The target is a DUF4890 domain-containing protein from Flavobacterium sp., possibly just one domain of it: MKNSTLFIMVFLATVSTGFAQKATSDQQALALTEKMQTQIKFNDDTKAKVYAINLDFIVKTQQLRDSDAGKAQKFKSLKSYDDKRATELKKVLTPSEYKLFETFREENREEMKQRYKDRKNE

The starting binder is a nanobody (VHH): QVQLVESGGGLVQAGGSLRLSCTASGYISSILSLAWYRQAPGKERELVAAISRGGITMYADSVKGRFTISRDNTKNTVSLQMDSLKPEDTAVYYCNAFVRVGGGGSVADFWGQGTQVTVSS

In silico complex, binder last:
Amino acid sequence: MKNSTLFIMVFLATVSTGFAQKATSDQQALALTEKMQTQIKFNDDTKAKVYAINLDFIVKTQQLRDSDAGKAQKFKSLKSYDDKRATELKKVLTPSEYKLFETFREENREEMKQRYKDRKNE
Amino acid sequence: QVQLVESGGGLVQAGGSLRLSCTASGYISSILSLAWYRQAPGKERELVAAISRGGITMYADSVKGRFTISRDNTKNTVSLQMDSLKPEDTAVYYCNAFVRVGGGGSVADFWGQGTQVTVSS
């Protein structure tokens, strides 16, 4: 749970600052979707739906970041949004495509945990 | 939960134009994107154009520069302006809504009945 919470907070900060400097939610969602298409190789019909799911997720996470909610509520809501996104993607991706998505998601989670450990150790 | 009604199909000469329209009703607040698909005889249904809730558009390569998807949120209408039509564009065109259903992260497609577009040489 603590590792998942830290990953979600770091992922949010990365999406907000790393992808999105001067970019709209639409541009961020498109960039994420094109990266996913390169890694997963889904077709254009699937791309349109993945984009719609990613856009909704990004908009909700930005609204959450900007809200007055406390830290604990923000972590809980973000986990809920991320889980919902994965469930929606499972519906639109083939089983093999979804397996690739989960591999990419897990690798990103492990990378963020290592970056956090490196920062904390200086 | 979402009902879609298309209009605007017909017969047109190559090089001509048509405008398709689709009105969504029912539980429209759950629509994530609206799209037009087409299916020619003996072929699989293919995406033509999509427009997200946020207004960004996507097009099949075969229609880029010729077709324009647009959305009127006040009327819950999606339109497809089809210019420079070719015989290869002949198909049944379907309006599609990609919708979040229920509270648990389920998504589904809803389809109109389709409208025929025929482009003659």
């Amino acid at each position: 749970m603590k590792n998942s919470t830290l990953f979600i907070m770091v992922f949010l900060a990365t999406v907000s600052t790393g992808f999105a400097q001067k970019a709209t939610s639409d541009q961020q969602a498109l960039a994420l979707t094109e990266k996913m298409q390169t890694q997963i190789k889904f077709n254009d019909d699937t791309k349109a739906k993945v984009y719609a799911i990613n856009l909704d997720f990004i908009v909700k996470t930005q609204q959450l970041r900007d809200s007055d909610a406390g830290k604990a509520q923000k972590f809980k809501s973000l986990k809920s949004y991320d889980d919902k996104r994965a469930t929606e993607l499972k519906k639109v991706l083939t089983p093999s495509e979804y397996k690739l998505f989960e591999t990419f998601r897990e690798e990103n989670r492990e990378e963020m945990k290592q970056r956090y450990k490196d920062r904390k150790n200086e | 939960q979402v009902q879609l009604v298309e209009s605007g199909g017909g017969l047109v000469q190559a090089g001509g134009s048509l405008r398709l329209s689709c009105t969504a009703s029912g539980y429209i607040s759950s629509i994530l994107s609206l799209a037009w698909y087409r299916q020619a005889p003996g072929k699989e249904r293919e995406l033509v154009a999509a427009i997200s809730r946020g207004g960004i558009t996507m097009y099949a390569d075969s229609v880029k520069g010729r077709f324009t998807i647009s959305r009127d949120n006040t009327k819950n209408t999606v339109s497809l302006q089809m210019d420079s039509l070719k015989p290869e564009d002949t198909a049944v065109y379907y309006c599609n809504a990609f919708v979040r259903v229920g509270g648990g992260g389920s998504v589904a497609d809803f389809w109109g009945q389709g409208t025929q577009v025929t482009v003659s040489s």

Residues are numbered sequentially along each chain, not by an antibody scheme. All structures and effects on binding described here come from a predictive model, and none from laboratory measurement.

The site is helical. At its center, the target's Ala48, Tyr51, Ala52, Ile53 and Val92 offer nonpolar surface, bordered by the acidic Asp26, Asp45, Asp56 and Glu88 and by several lysines. The nanobody's CDR2 loop lies around target Tyr51, CDR1 meets Asp56, and CDR3 stretches from Lys49 to Glu88 and Lys91. Two framework residues of the binder, Tyr37 and Leu47, rest against target Asp45.

Each candidate is made from the running best, initially the starting design, and compared with it.

## Candidate 1: Val107→Ser

Val107, in the binder's CDR3, packs against target Glu88 and Lys91. With serine there, the candidate comes out far behind in the prediction, and no reliable binding pose emerges. Glutamate and lysine have hydrocarbon stems beneath their charged tips, and valine probably covers these in a way that a small, polar serine cannot.

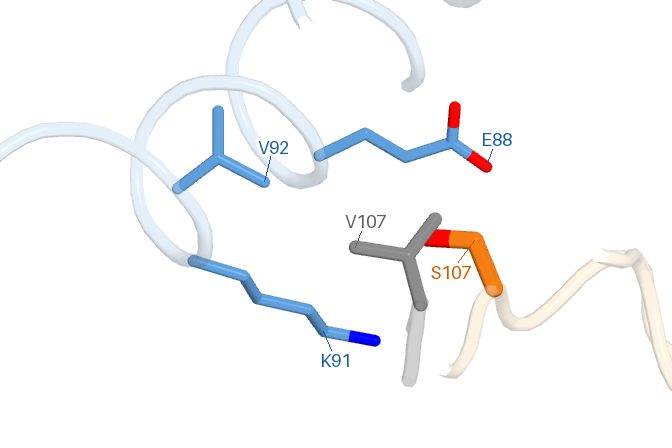
Val107→Ser beside target Glu88, Lys91 and Val92, with the old side chain gray, the new one orange and the target's residues blue. The close-ups each come from a single predicted structure, whose polar contacts are dashed; the discussion ignores those that don't recur across predictions.

## Candidate 2: Phe98→Ile + Gly105→Asn + Asp109→Tyr

All three mutations lie in CDR3. Phe98 packs against target Lys49, Ala52, Ile53 and Val92; Gly105 grazes Lys84, Thr87 and Glu88; and Asp109 forms a salt bridge with Lys49. The prediction puts the combination far behind, without a convincing placement on the target. It removes both an aromatic ring and a charge pair, but this comparison cannot apportion the loss among the mutations.

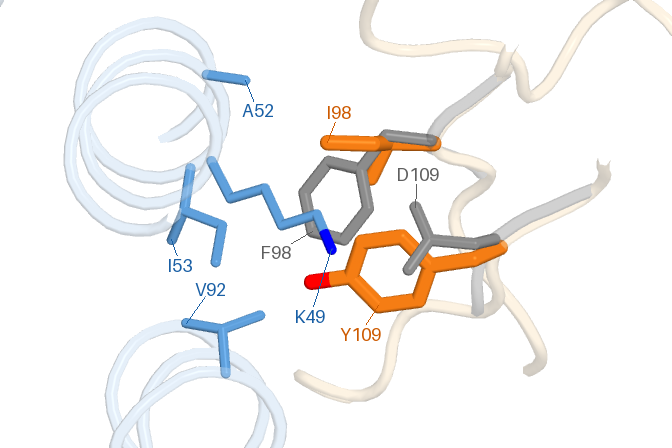
Phe98→Ile and Asp109→Tyr laid onto the earlier design's pose, with target Lys49, Ala52, Ile53 and Val92.

## Candidate 3: Gly103→Arg

Gly103 of CDR3 only brushes target Lys84. The arginine variant comes out about level in the prediction and is not kept. Its long side chain finds no lasting partner, which suggests that it points toward solvent.

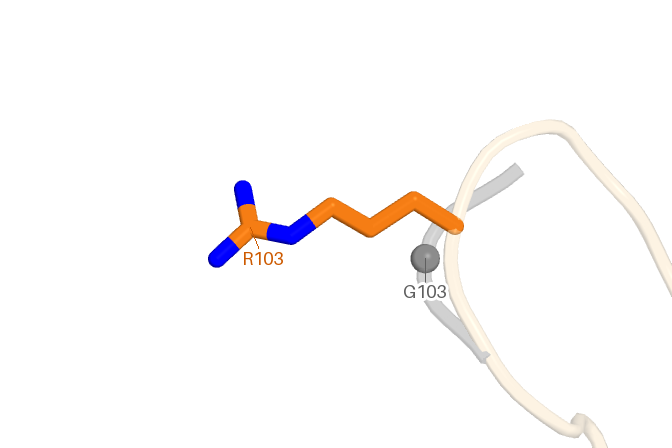
Gly103→Arg, with no target residue near enough to be drawn.

## Candidate 4: Phe98→Ile

This mutation now appears alone, replacing the ring that rests on target Lys49, Ala52, Ile53 and Val92. The candidate falls far behind in the prediction and has no dependable pose. Isoleucine is hydrophobic too, but it is shorter and branches near the backbone, so it probably cannot cover the same patch. This mutation could account for Candidate 2 by itself, leaving the effects of the other two unknown.

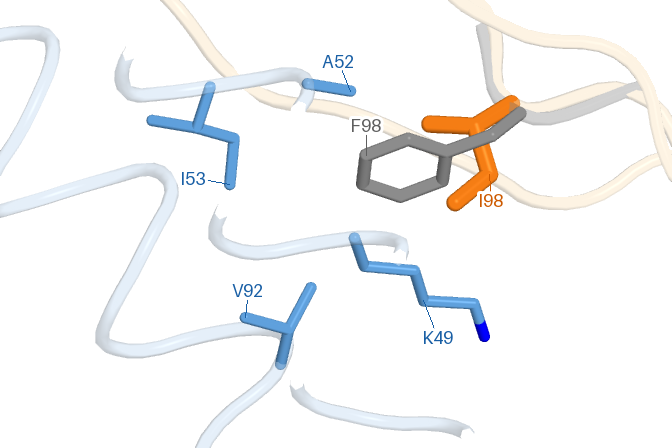
Phe98→Ile laid onto the earlier design's pose, with target Lys49, Ala52, Ile53 and Val92.

## Candidate 5: Arg53→Leu

In CDR2, Arg53 forms a salt bridge with target Asp56. Exchanging it for leucine leaves the prediction essentially unchanged, and arginine stays. Leu53 makes no consistent contact, so the bridge seems dispensable here. Exposed charge pairs often contribute little, because water solvates the separated charges well.

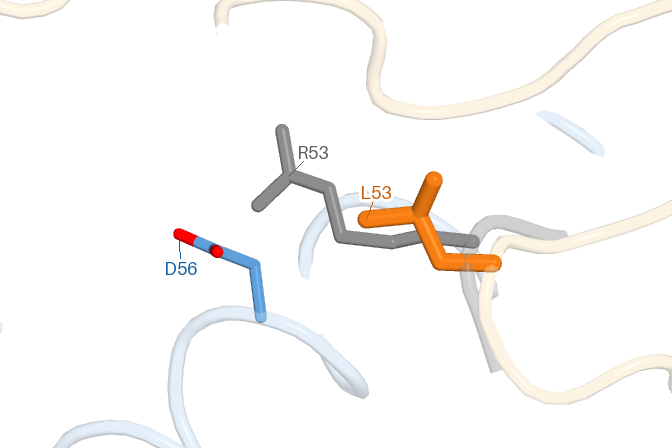
Arg53→Leu beside target Asp56.

## Candidate 6: Phe98→Leu

Leucine takes the place of the binder's ring against target Lys49, Ala52, Ile53 and Val92. In the prediction this candidate comes out far behind, with its position on the target uncertain. Leucine branches farther from the backbone than isoleucine, so branching alone does not explain both losses. The size and flat face of phenylalanine are the likelier requirements.

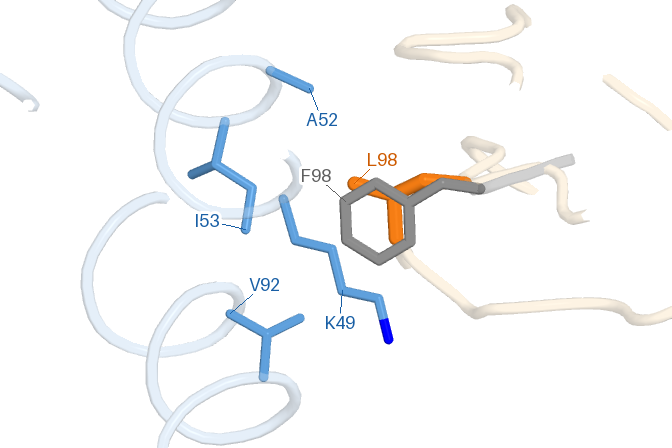
Phe98→Leu with target Lys49, Ala52, Ile53 and Val92.

## Candidate 7: Ser52→Phe

Ser52, in CDR2, touches target Tyr51. The phenylalanine variant comes out ahead in the prediction and becomes the running best. Its ring keeps the Tyr51 contact and also packs on target Ala48 and Ala52, while the binder's Ser106 gains a hydrogen bond to Lys91. Alanines leave a shallow, nonpolar stretch on a helix, and the ring probably fills space there that serine leaves open.

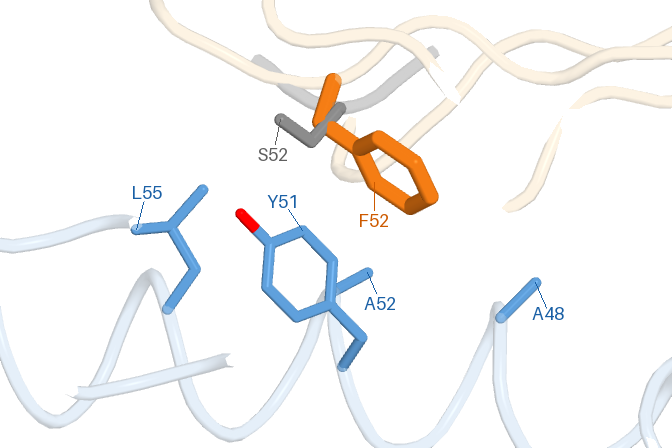
Ser52→Phe with target Ala48, Tyr51, Ala52 and Leu55.

## Candidate 8: Leu32→Gln

Leu32 of CDR1 packs against target Asp56. Glutamine leaves the design far behind the Phe52 running best in the prediction. It still packs on Asp56, although the binder's Val107 loses its contact with Lys91. These changes explain little of so large a drop; one possibility is that the amide is partly buried without good hydrogen-bonding partners.

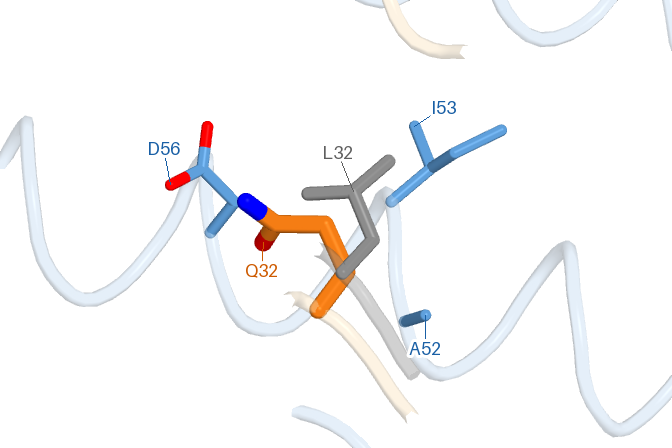
Leu32→Gln with target Ala52, Ile53 and Asp56.

## Candidate 9: Gly105→Tyr

Gly105 in CDR3 lies lightly against target Lys84 and Glu88. The prediction places this candidate neither clearly ahead nor behind, so glycine is retained. Tyrosine packs on Lys84, and the binder's Arg100 is no longer close to that like charge, but Ser106 loses its hydrogen bond to Lys91. The gains and the loss may roughly cancel.

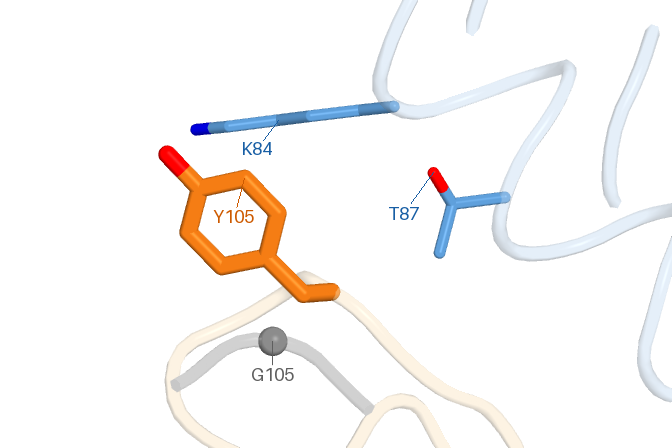
Gly105→Tyr with target Lys84 and Thr87.

## Candidate 10: Leu32→Phe + Phe52→Tyr + Ile56→Val

In the running best, Leu32 touches target Asp56, Phe52 covers Ala48, Tyr51 and Ala52, and Ile56 of CDR2 packs on Asp26 and Tyr51. Together the mutations come out far behind in the prediction, and the model cannot settle on a pose. Crowding at position 32, a buried hydroxyl at 52 or reduced reach at 56 could each contribute, but none is tested separately.

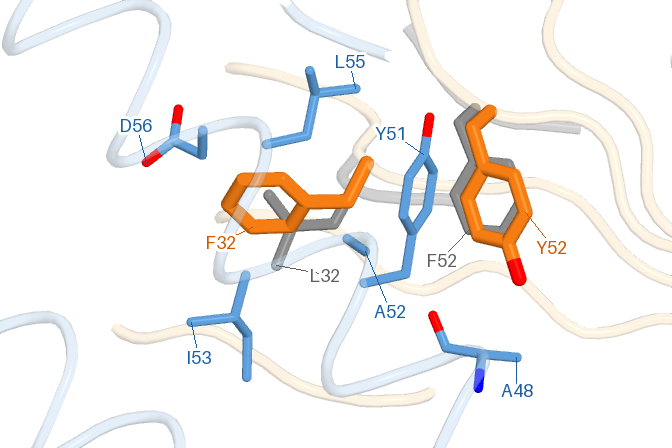
Phe52→Tyr and Leu32→Phe with target Ala48, Tyr51, Ala52, Ile53, Leu55 and Asp56.

## Candidate 11: Ser33→Val

Ser33, in CDR1, makes only glancing contact with target Ala52. Valine puts the candidate far behind in the prediction. It skims Ala48 and Ala52, and these slight contacts do not account for the result. Its branched side chain may crowd neighboring binder residues, or the serine hydroxyl may help shape the loop.

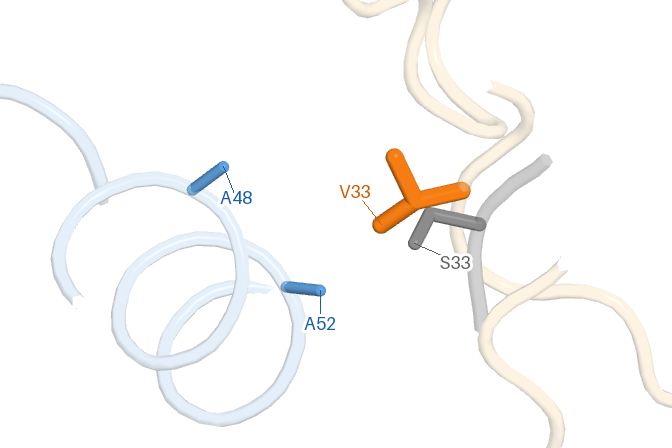
Ser33→Val with target Ala48 and Ala52.

## Candidate 12: Phe52→Thr

The binder's Phe52 spans target Ala48, Tyr51 and Ala52. With threonine, the design comes out far behind in the prediction. Thr52 packs only on Tyr51, as serine did. Ser106 also loses its bond to Lys91, and Arg100 no longer sits near Lys84. Both small hydroxyl residues trail phenylalanine, supporting the inference that covering the alanines matters.

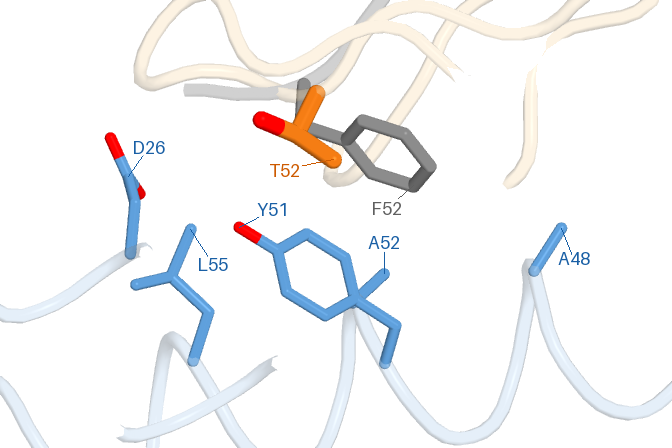
Phe52→Thr with target Asp26, Ala48, Tyr51, Ala52 and Leu55.

## Candidate 13: Phe98→Leu

This mutation returns in the Phe52 background, where Phe98 still packs on target Lys49, Ala52, Ile53 and Val92. Once more the prediction puts leucine far behind, with no trustworthy pose. The added ring in CDR2 apparently cannot substitute for the one in CDR3.

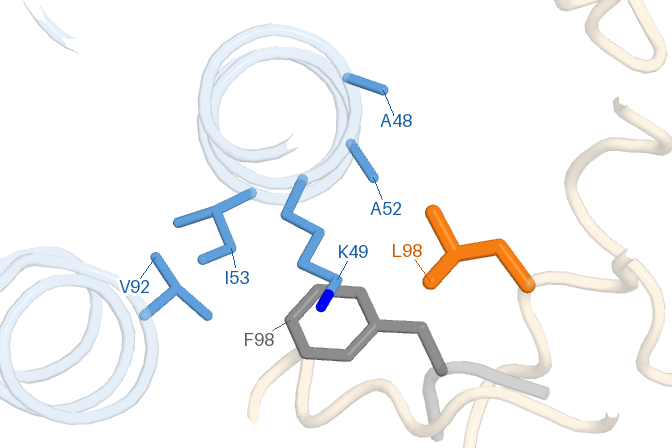
Phe98→Leu with target Ala48, Lys49, Ala52, Ile53 and Val92.

## Candidate 14: Ile56→Arg

The binder's Ile56 packs against target Asp26 and Tyr51. Arginine comes out ahead in the prediction, and the new running best carries Phe52 and Arg56. Arg56 keeps both contacts and adds a salt bridge to Asp26, though Val107 loses its packing on Lys91. The likely advantage is that arginine suits both neighbors, supplying hydrocarbon surface for the tyrosine and a positive tip for the aspartate.

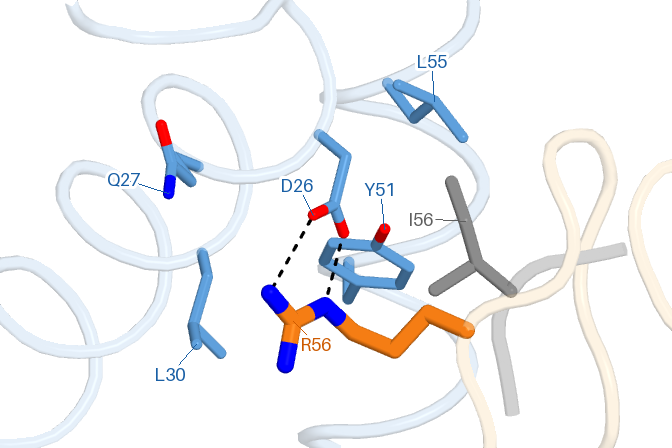
Ile56→Arg with target Asp26, Gln27, Leu30, Tyr51 and Leu55.

## Candidate 15: Phe98→Val

Valine now replaces the ring lying on target Lys49, Ala52, Ile53 and Val92. The candidate lands far behind in the prediction and cannot be placed with confidence. Smaller than either leucine or isoleucine, valine presumably also leaves this patch underfilled.

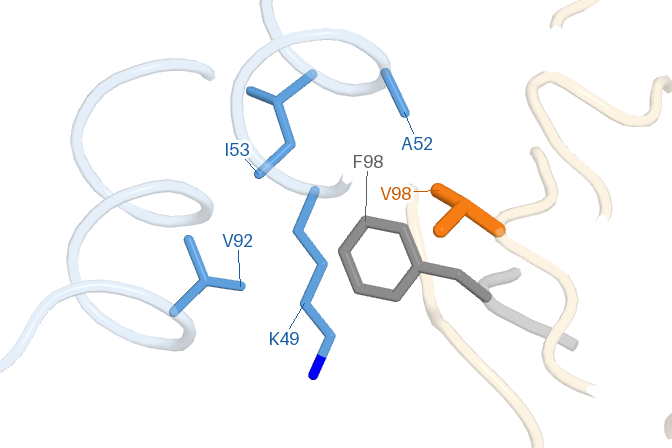
Phe98→Val with target Lys49, Ala52, Ile53 and Val92.

## Candidate 16: Gly54→Lys + Arg100→Ser + Gly104→Tyr

Gly54 in CDR2 has no regular contact, and Gly104 in CDR3 grazes target Lys84. Arg100, also in CDR3, forms salt bridges with Asp56 and Glu88 and packs on Lys84, but its charge lies close to those of Lys60 and Lys84. This combination comes out ahead in the prediction, and all three mutations are kept.

Lys54 packs on target Leu55, Ser100 hydrogen-bonds to Lys84 and Glu88, and Tyr104 just reaches Thr87. The binder's Gly105 gains a backbone-to-backbone hydrogen bond with Glu88, while Ser106 loses its bond to Lys91. Leu32 shifts from target Ala52 and Ile53 onto Asp56. Relief of charge repulsion, new packing and a reseated loop may all help, but no single mutation can be credited.

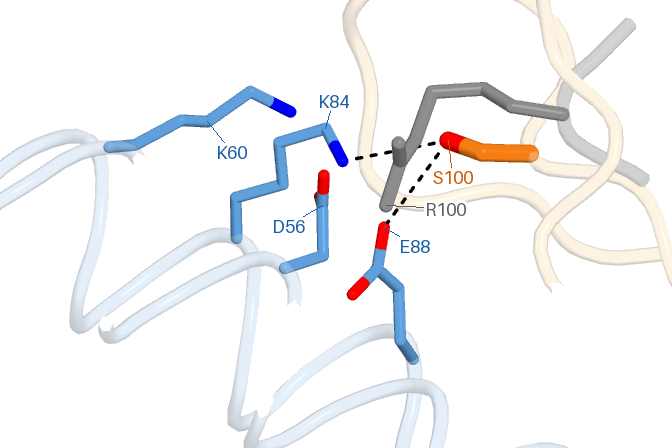
Arg100→Ser with target Asp56, Lys60, Lys84 and Glu88.

## The resulting design

The best design overall carries Ser52→Phe + Gly54→Lys + Ile56→Arg + Arg100→Ser + Gly104→Tyr. It comes out far ahead of the start in the prediction, with a confidently modelled interface.

Its sequence is: QVQLVESGGGLVQAGGSLRLSCTASGYISSILSLAWYRQAPGKERELVAAIFRKGRTMYADSVKGRFTISRDNTKNTVSLQMDSLKPEDTAVYYCNAFVSVGGYGSVADFWGQGTQVTVSS

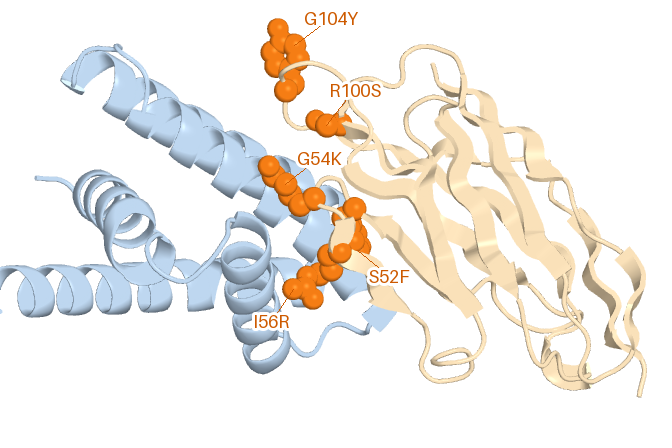
The whole final complex, with the target pale blue, the binder pale orange and the side chains that differ from the start as orange spheres.

## What this target wants from a binder

The predictions favor two aromatic contacts at the center: binder Phe98 on target Lys49, Ala52, Ile53 and Val92, and binder Phe52 on target Ala48, Tyr51 and Ala52. Around them they favor nonpolar Leu32 and Val107, a small Ser33, and an arginine at position 56 that packs on target Tyr51 and Leu30 while pairing with Asp26.

At the mixed charges of target Lys84 and Glu88, a neutral hydrogen-bonding residue at binder position 100 is favored, though only in combination with Lys54 and Tyr104. Binder Leu47 on Asp45, Met58 on Ala48 and Tyr51, and Asp109 paired with Lys49 persist, but none is tested alone. Positions 53, 103 and 105 tolerate the substitutions tried without benefit.

The changes to avoid, by these predictions, are smaller aliphatic side chains at 98, small polar ones at 52, glutamine at 32, valine at 33 and serine at 107.